# Mutating a nanobody against a Vibrionales monooxygenase

The target is an antibiotic biosynthesis monooxygenase from Vibrionales, or possibly one domain of it. The site of interest is a mostly helical surface with a strand alongside.

Target sequence: MDNSIFVTAELKIKDGIDREQAIKEIEQFCLDMQSEDGCLQATASYDSEDLQRVILWERYQNEAAIQAHFVMPHTQAFIEHGFADLVQAFKTQCQSQSQSQSQSQSQSQSQSAHKEGTAA

The binder is a 119-residue nanobody, whose framework carries three variable loops: CDR1, CDR2 and CDR3.

Starting sequence: ELQLVESGGGLVQAGGSLTVSCAASGFISSNTPSGWSRQAPGKERELVAAISDKGILHYADTVKGRFTISRDNAKNTLYLQMNSLKPEDTAMYYCAKAYFNPRSSKSYWGQGTQVTVSG

Predicted complex (target, then binder):
């Protein structure tokens, strides 16, 4: 039974950052995420045409694990290094665990819109 | 600029209790994911407890049932109540807050407060 939550995140490597170095940092970040107690998957894939685009494929046991991820020391260090921006992210779940349909339909859409924030 | 200041650490006997707090100085307009990490001498910093912007809680297995994270949004203060303390809980305790959006991510850490548990 897969009750896990998938997080798919698009990153943009910042202008002027050495791509090979950014990839090394992102790969290390994925290894660090894999060490989190509630993280089931953390993998990066790299767009072959837009060399700044990276997709993170993450999976967590539950919502609490996702929230802990945001305050993990390695997550905060990755943010401080500033190699990439988060473009957008989606939280999704497998259809087979949606026995209460209203829960699965409402979670992934409204939260993403508010995370765009106040960047100027 | 936001600064985080931890306080309440000290020396406590094994089996005792202690509450540490983290006050934010500066202005934050919304709830943010917050948490407590600790670093014992010679070890890497590890997450102890976290609370989401919506109040969802997370605890490390080593502290479940003994530690409680909470916050007072009106005072902009984060707390960690530690009960049944053990010598292995000895560490510098840091609070953290993250503000996260697609164009700018910011992390805030305090300088820490020392908790020492003696038998």
């Amino acid at each position: 039974m897969d009750n896990s939550i998938f997080v798919t995140a698009e990153l943009k490597i910042k202008d002027g950052i050495d791509r090979e170095q950014a990839i090394k940092e992102i790969e290390q970040f994925c290894l660090d995420m894999q060490s989190e107690d509630g993280c089931l998957q953390a993998t990066a894939s790299y767009d072959s045409e837009d060399l700044q685009r990276v997709i993170l494929w993450e999976r967590y046991q539950n919502e609490a694990a996702i929230q802990a991820h945001f305050v993990m020391p390695h997550t905060q260090a990755f943010i401080e290094h500033g190699f990439a921006d988060l473009v957008q992210a989606f939280k999704t779940q497998c259809q087979s665990q949606s026995q209460s349909q209203s829960q699965s339909q409402s979670q992934s859409q409204s939260q993403s819109a508010h995370k765009e924030g106040t960047a100027a | 600029e936001l600064q985080l200041v931890e306080s309440g650490g000290g020396l406590v006997q094994a089996g005792g209790s202690l509450t540490v707090s983290c006050a934010a100085s500066g202005f934050i307009s919304s709830n943010t994911p917050s948490g407590w990490s600790r670093q014992a001498p010679g070890k890497e910093r590890e997450l102890v407890a976290a609370i989401s912007d919506k109040g969802i809680l997370h605890y490390a297995d080593t502290v479940k049932g003994r530690f409680t994270i909470s916050r007072d949004n009106a005072k902009n203060t984060l707390y960690l109540q530690m009960n049944s303390l053990k010598p292995e809980d000895t560490a510098m305790y840091y609070c953290a807050k993250a503000y996260f959006n697609p164009r700018s991510s910011k992390s805030y850490w305090g300088q820490g407060t020392q908790v020492t548990v003696s038998g």

Residues are numbered sequentially along each chain, not by an antibody scheme. Every structure and outcome here comes from computation rather than measurement. Each trial mutates the best design so far, beginning with a nanobody that cannot be placed reliably on the target.

## Trial 1: Asp53Gln

Adding Asp53Gln to the binder is predicted to make binding weaker. This CDR2 mutation trades a negative charge for a longer, neutral amide. Neither version has a dependable pose, so contacts cannot explain the loss. Asp53 stays.

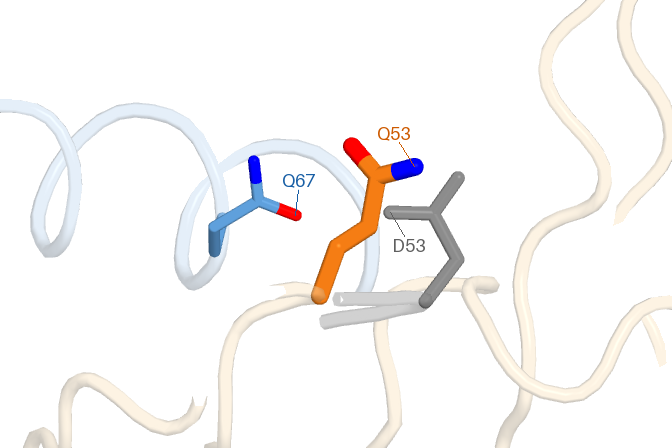
Asp53Gln near target Gln67, with the old side chain in gray, the new one in orange and the target in blue. Only one of the repeated predictions is pictured each time, with dashes for its possible hydrogen bonds; the text goes by what most predictions agree on, which may be fewer bonds.

## Trial 2: Ser105Leu

With Ser105Leu, the modelled interaction is favoured, and this becomes the best design so far. The nanobody now takes up a credible pose, with the new CDR3 leucine against target Phe70 and Ile79. Leucine probably gives these hydrophobic residues a partner that small, polar serine could not.

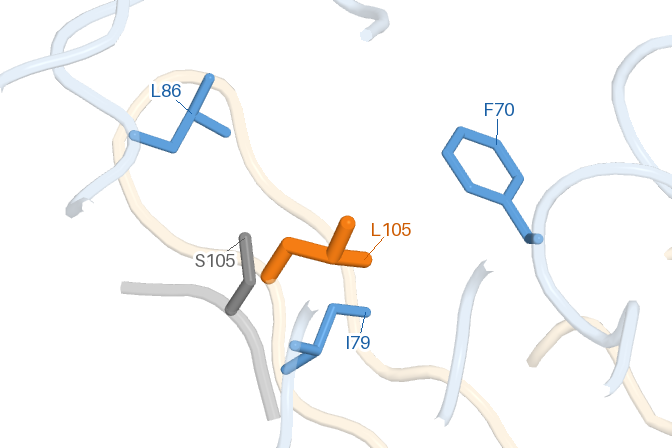
Ser105Leu with target Phe70, Ile79 and Leu86, the old binder laid onto the new pose.

## Trial 3: Ser34Ala, Ala50Asn and Ser107Thr

After these three mutations, the binder shows a large loss in predicted affinity. Beforehand, Ser34 in CDR1 grazes target Val71, Ala50 in CDR2 rests on target Ala68, and Ser107 in CDR3 meets target Gln76 and Ile79. Afterwards, the pose is uncertain. Asparagine or branched threonine may crowd a close fit, but no single mutation can be blamed. All are dropped.

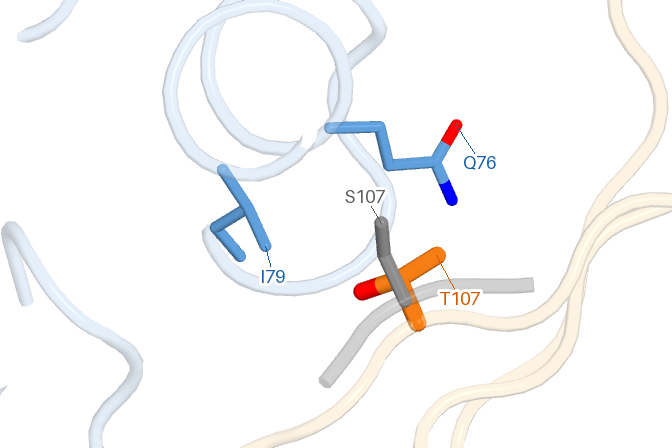
Ser107Thr with target Gln76 and Ile79.

## Trial 4: Ser107Ala

Ser107Ala leaves the computed interaction essentially undisturbed. Alanine lies against target Gln76 and Ile79 just as serine does, which suggests that the hydroxyl contributes little. With no clear gain, the design keeps serine.

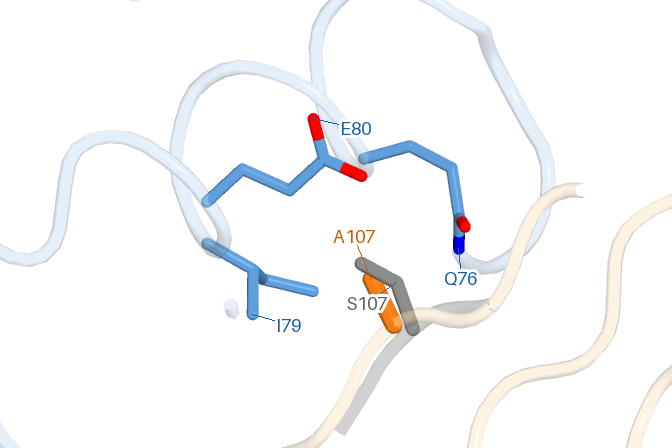
Ser107Ala with target Gln76, Ile79 and Glu80.

## Trial 5: Ser34Leu

One would expect the Ser34Leu variant to bind far more weakly than the best design so far. Serine only brushes target Val71, and leucine might seem a natural partner for that hydrophobic residue. Instead, the nanobody loses its reliable placement, perhaps because there is no room for the larger side chain. Ser34 stays.

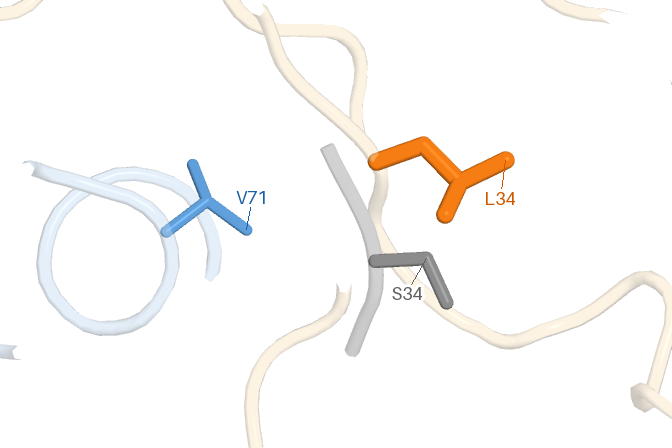
Ser34Leu with target Val71.

## Trial 6: Ala50Trp, Ala98Leu and Ser107Arg

Adding this trio should make binding much weaker, according to the prediction. The original small residues sit directly on the target: Ala50 on its Ala68, Ala98 of CDR3 on its Phe70, and Ser107 on its Gln76 and Ile79. Enlarging all three leaves no convincing pose, plausibly because the bulk holds the surfaces apart. None is kept.

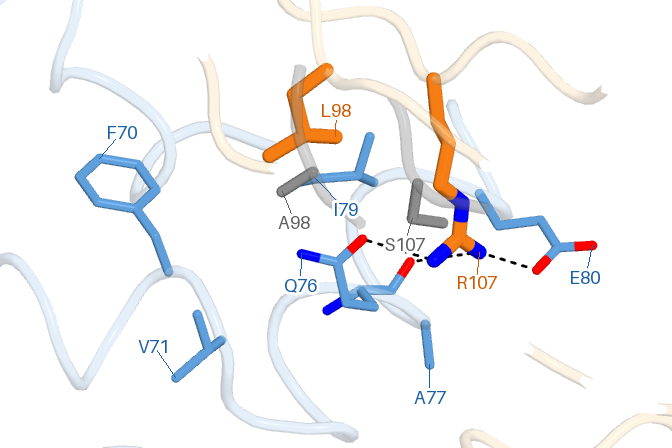
Ser107Arg and Ala98Leu with target residues including Phe70, Gln76 and Ile79.

## Trial 7: Ser34Trp, Asn101Gly and Ser107Leu

In this variant, the modelled interaction is strongly disfavoured. Ser34 and CDR3's Asn101 had lightly touched target Val71 and Leu86, respectively, while Ser107 met target Gln76 and Ile79. Now the binder has no settled position. Tryptophan and leucine add bulk and glycine may loosen the loop, but their effects cannot be separated. The set is discarded.

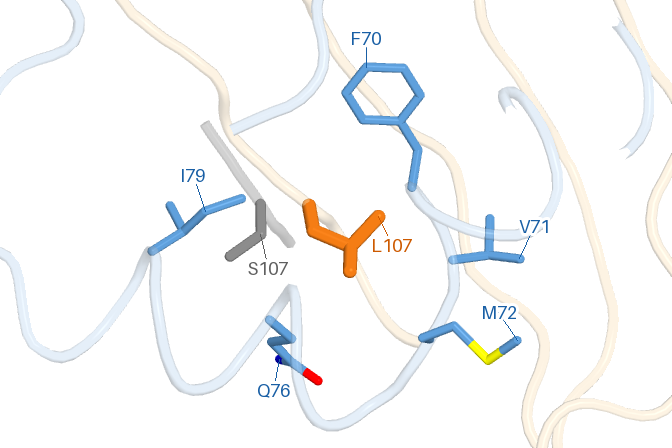
Ser107Leu with target Phe70, Val71, Met72, Gln76 and Ile79.

## Trial 8: Asn31Ser, Pro33Val and Phe100Tyr

After these mutations, the binder gains predicted affinity, and all three carry forward. In CDR1, position 31 makes no lasting contact either way, while Val33 keeps proline's contact with target Phe70 and adds target Gln67. In CDR3, Tyr100 stays on target Phe70 but gives up phenylalanine's contact with target Leu86. Binder Ser107 also slips off target Ile79.

Replacing proline may let CDR1 settle differently, and tyrosine preserves an aromatic ring while adding a polar tip. The credit belongs to the group.

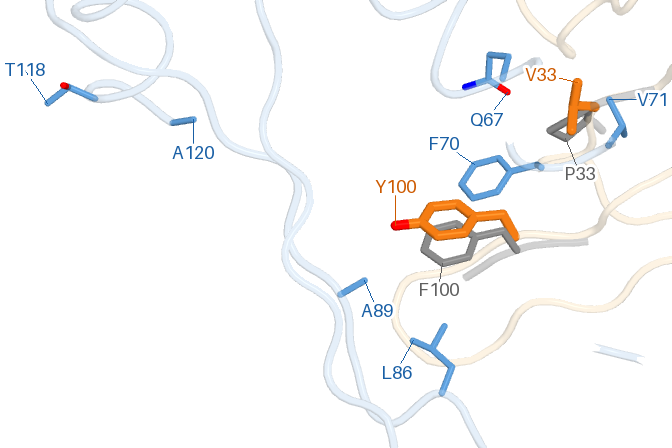
Phe100Tyr and Pro33Val with target residues including Gln67, Phe70, Val71 and Leu86.

## Trial 9: Ser29Ile

Due to Ser29Ile, the computed interaction is severely undermined. This CDR1 serine has no consistent contact with the target, yet with isoleucine the pose becomes unreliable. Contacts do not explain this, though a branched hydrophobic residue might reshape the loop. Ser29 stays.

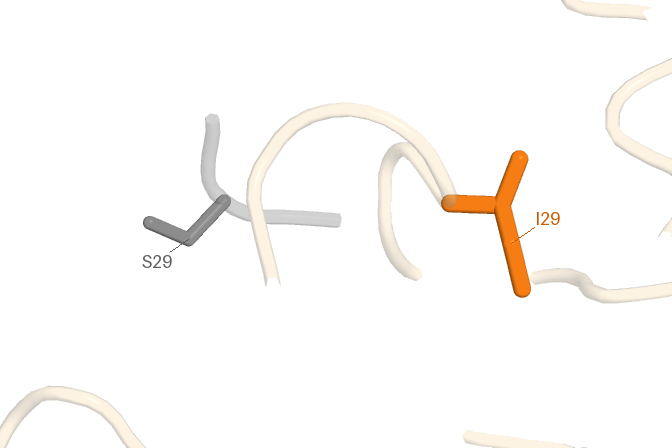
Ser29Ile laid onto the earlier design's pose, with no target residue close enough to draw.

## Trial 10: Leu57Tyr, His58Leu and Arg103Trp

One would expect this variant to bind much more weakly than the best design so far. In CDR2, Leu57 had skimmed target Ala64 and His58 had rested on target Ala68, while CDR3's Arg103 grazed target Leu86 and Val87. The mutations add two large rings and remove histidine's ring and arginine's charge. No trustworthy pose remains to show which change matters, and all are dropped.

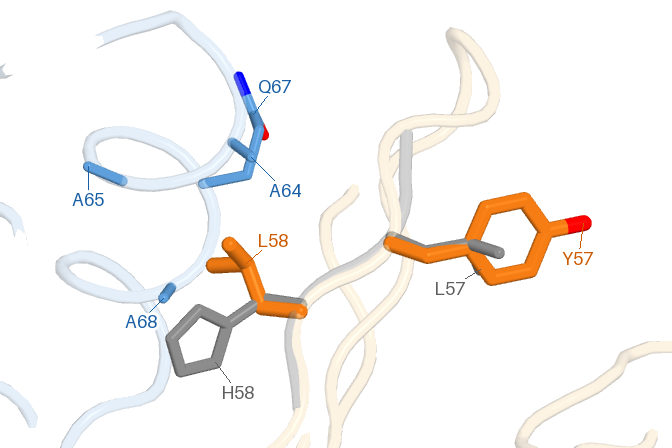
His58Leu and Leu57Tyr laid onto the earlier design's pose, with target Ala64, Ala65, Gln67 and Ala68.

## Trial 11: Leu105Met

Adding Leu105Met should make little difference to predicted binding. Methionine keeps leucine's contacts with target Phe70 and Ile79 and also reaches Ala119 near the target's C terminus. Either hydrophobic side chain seems to suit this patch, and the extra contact brings no clear benefit. Leucine remains.

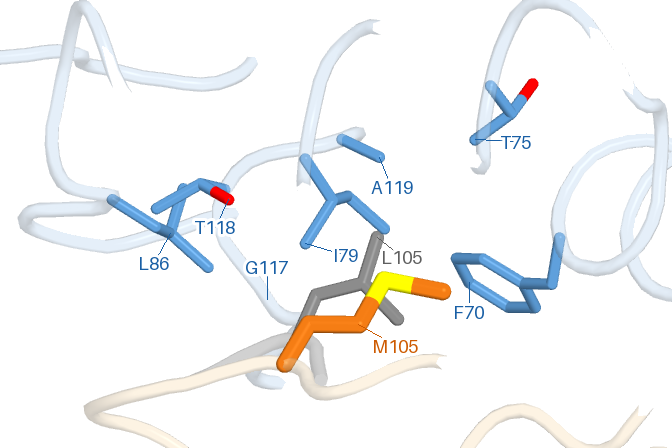
Leu105Met with target residues including Phe70, Ile79 and Ala119.

## Trial 12: Tyr100Arg, Asn101Leu and Tyr108Gln

With these CDR3 mutations, the modelled interaction is disfavoured. Arg100 only skims target Phe70, where tyrosine had packed, and Leu101 loses asparagine's faint contact with target Leu86. Position 108 still grazes target Gln76. Elsewhere, binder Val33 leaves target Phe70, and binder Pro102 loses its backbone hydrogen bond to target Ala89. Poorer packing around Phe70 is a plausible cause, and the set is not kept.

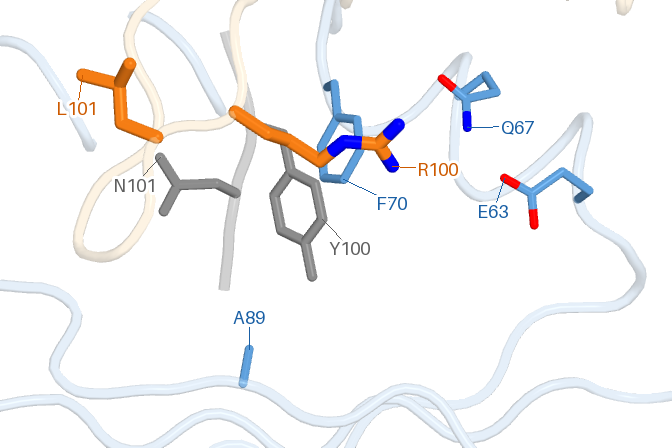
Tyr100Arg and Asn101Leu with target Glu63, Gln67, Phe70 and Ala89.

## Trial 13: Tyr108Phe

After Tyr108Phe, the binder shows a loss in predicted affinity. Tyrosine makes a glancing contact with target Gln76, whereas phenylalanine has no stable contact. The two differ only by a hydroxyl, which may help position the loop, although so light a contact is a thin explanation. Tyr108 stays.

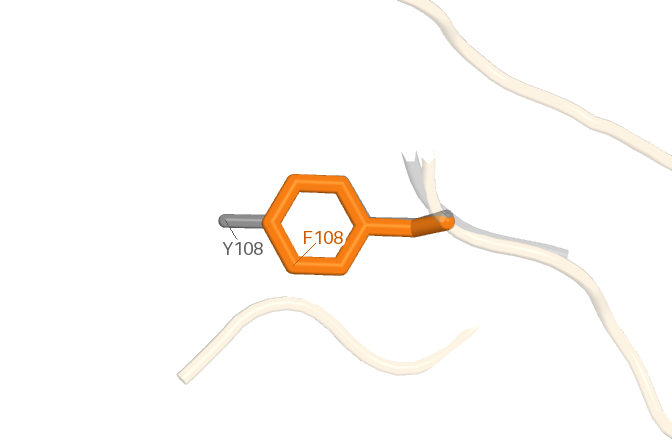
Tyr108Phe, the old binder laid onto the new pose, with no target residue close enough to draw.

## Trial 14: Ser104Val

Ser104Val leaves the computed interaction about where it was. Both residues brush target Leu86 from CDR3, so valine's hydrophobic surface apparently finds little to cover. The backbone hydrogen bond between binder Pro102 and target Ala89 disappears without an evident net cost. Serine is retained.

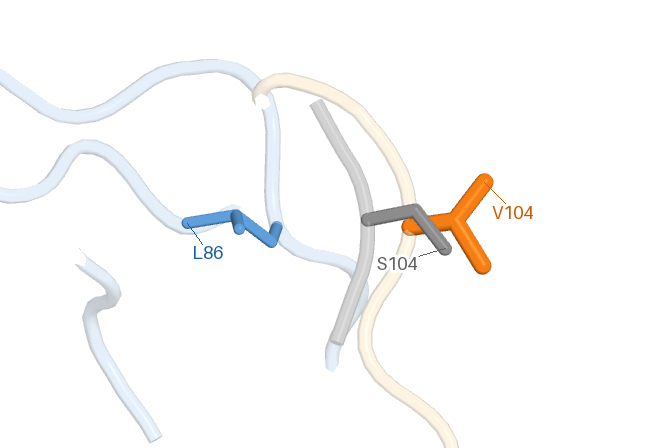
Ser104Val with target Leu86.

## Trial 15: Ser30Gly, His58Tyr and Ser107Ala

One would expect this variant to bind more tightly, and it becomes the best design so far. Position 30 in CDR1 has no steady partner before or after. Tyr58 takes over histidine's place on target Ala68, and Ala107 keeps serine's contact with target Gln76.

Ser107Ala was neutral in an earlier design, which hints at the other two. Tyrosine's larger ring may cover the alanine better, or glycine may ease a turn, but neither is tested alone.

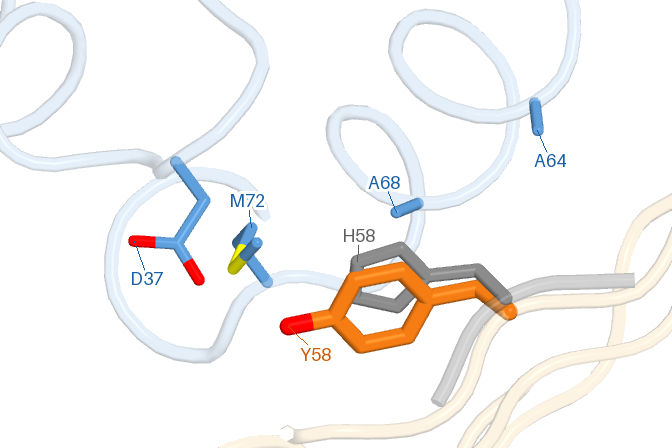
His58Tyr with target Asp37, Ala64, Ala68 and Met72.

## Trial 16: Lys54Glu

Due to Lys54Glu, the predicted interaction is reinforced, and the mutation is kept. Neither residue at this CDR2 position touches the target consistently, so contacts do not account for the gain. The target has more acidic than basic residues, which argues against simple overall charge attraction. An effect on the binder's own loop is possible.

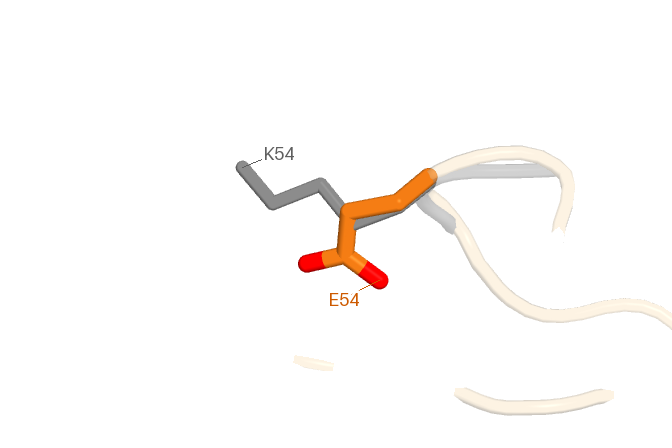
Lys54Glu, with no target residue close enough to draw.

## Trial 17: Ala107Tyr

Adding Ala107Tyr is expected to make binding far weaker. By now alanine contacts both Gln76 and Ile79 on the target. Tyrosine reaches the same pair, but the nanobody shifts, suggesting that the ring fits only by displacing the binder. Ala107 stays.

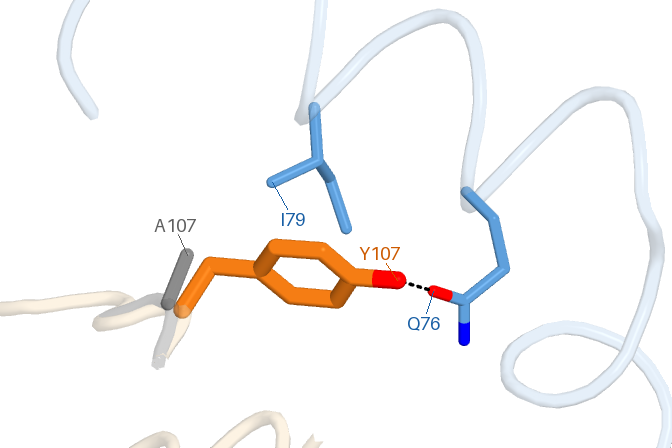
Ala107Tyr with target Gln76 and Ile79, the old binder laid onto the new pose.

## Trial 18: Tyr100Asp

With Tyr100Asp, the modelled interaction is heavily disfavoured. In the current design, tyrosine lies against target Phe70 and hydrogen-bonds to target Gln67. Aspartate touches both but loses the hydrogen bond. Binder Val33 and Leu105 leave target Phe70, and binder Pro102 loses its backbone bond to target Ala89.

New contacts from Pro102 and Leu105 to target Leu86 do not compensate. A short, charged side chain is probably a poor neighbour for the target's phenyl ring, and Tyr100 stays.

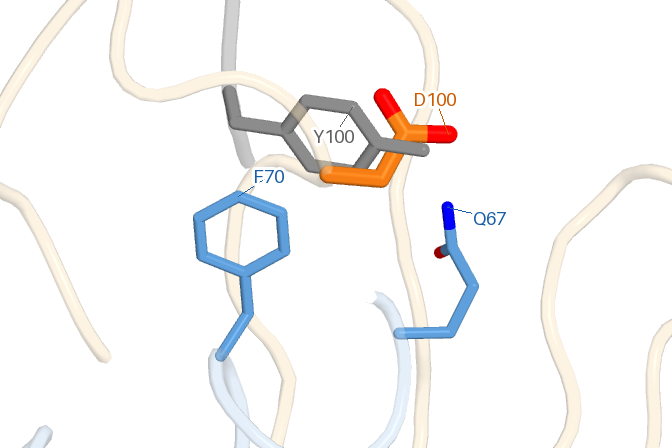
Tyr100Asp with target Gln67 and Phe70, the old binder laid onto the new pose.

## The final design

The best design overall comes from trial 16 and carries Ser30Gly, Asn31Ser, Pro33Val, Lys54Glu, His58Tyr, Phe100Tyr, Ser105Leu and Ser107Ala. It is predicted to bind far better than the starting nanobody, with a confidently modelled interface.

Final sequence: ELQLVESGGGLVQAGGSLTVSCAASGFISGSTVSGWSRQAPGKERELVAAISDEGILYYADTVKGRFTISRDNAKNTLYLQMNSLKPEDTAMYYCAKAYYNPRSLKAYWGQGTQVTVSG

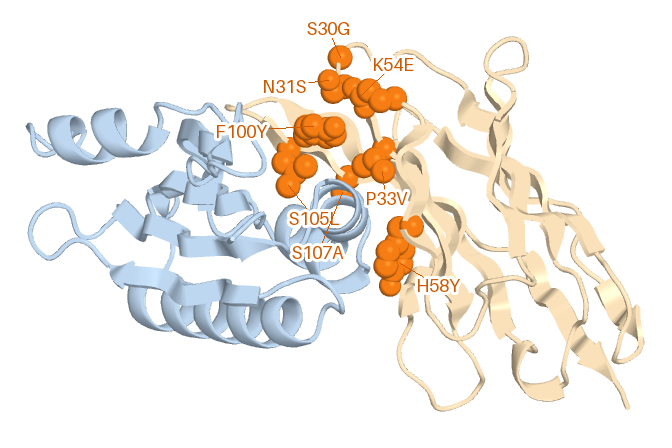
The final complex, with the target in pale blue, the binder in pale orange and side chains that differ from the start as orange spheres.

## What this target wants from a binder

The predictions favour hydrophobic cover for target Phe70, supplied by binder Val33, Ala98, Tyr100 and Leu105. Position 105 also reaches target Ile79 and does about equally well with leucine or methionine. At 100, tyrosine combines aromatic packing with a hydrogen bond to target Gln67.

Around this centre, binder Ser52, Ile56 and Tyr58 lie along the target helix from Glu63 to Ala68. Framework residues Arg45, Leu47 and Trp109 extend the packing as far as target Gln76. Hydrogen bonds involving the backbone link binder Pro102 to target Ala89 and binder Tyr108 to target Gln76.

The predictions also favour a small residue at binder position 107, either alanine or serine, along with serine at 34, tyrosine over phenylalanine at 108, and glutamate over lysine at 54. They argue against bulk at 34 or 107, aspartate at 100 and isoleucine at 29. Enlarging Ala50 or Ala98, or putting arginine at 100, also looks risky, though those mutations appear only in combinations.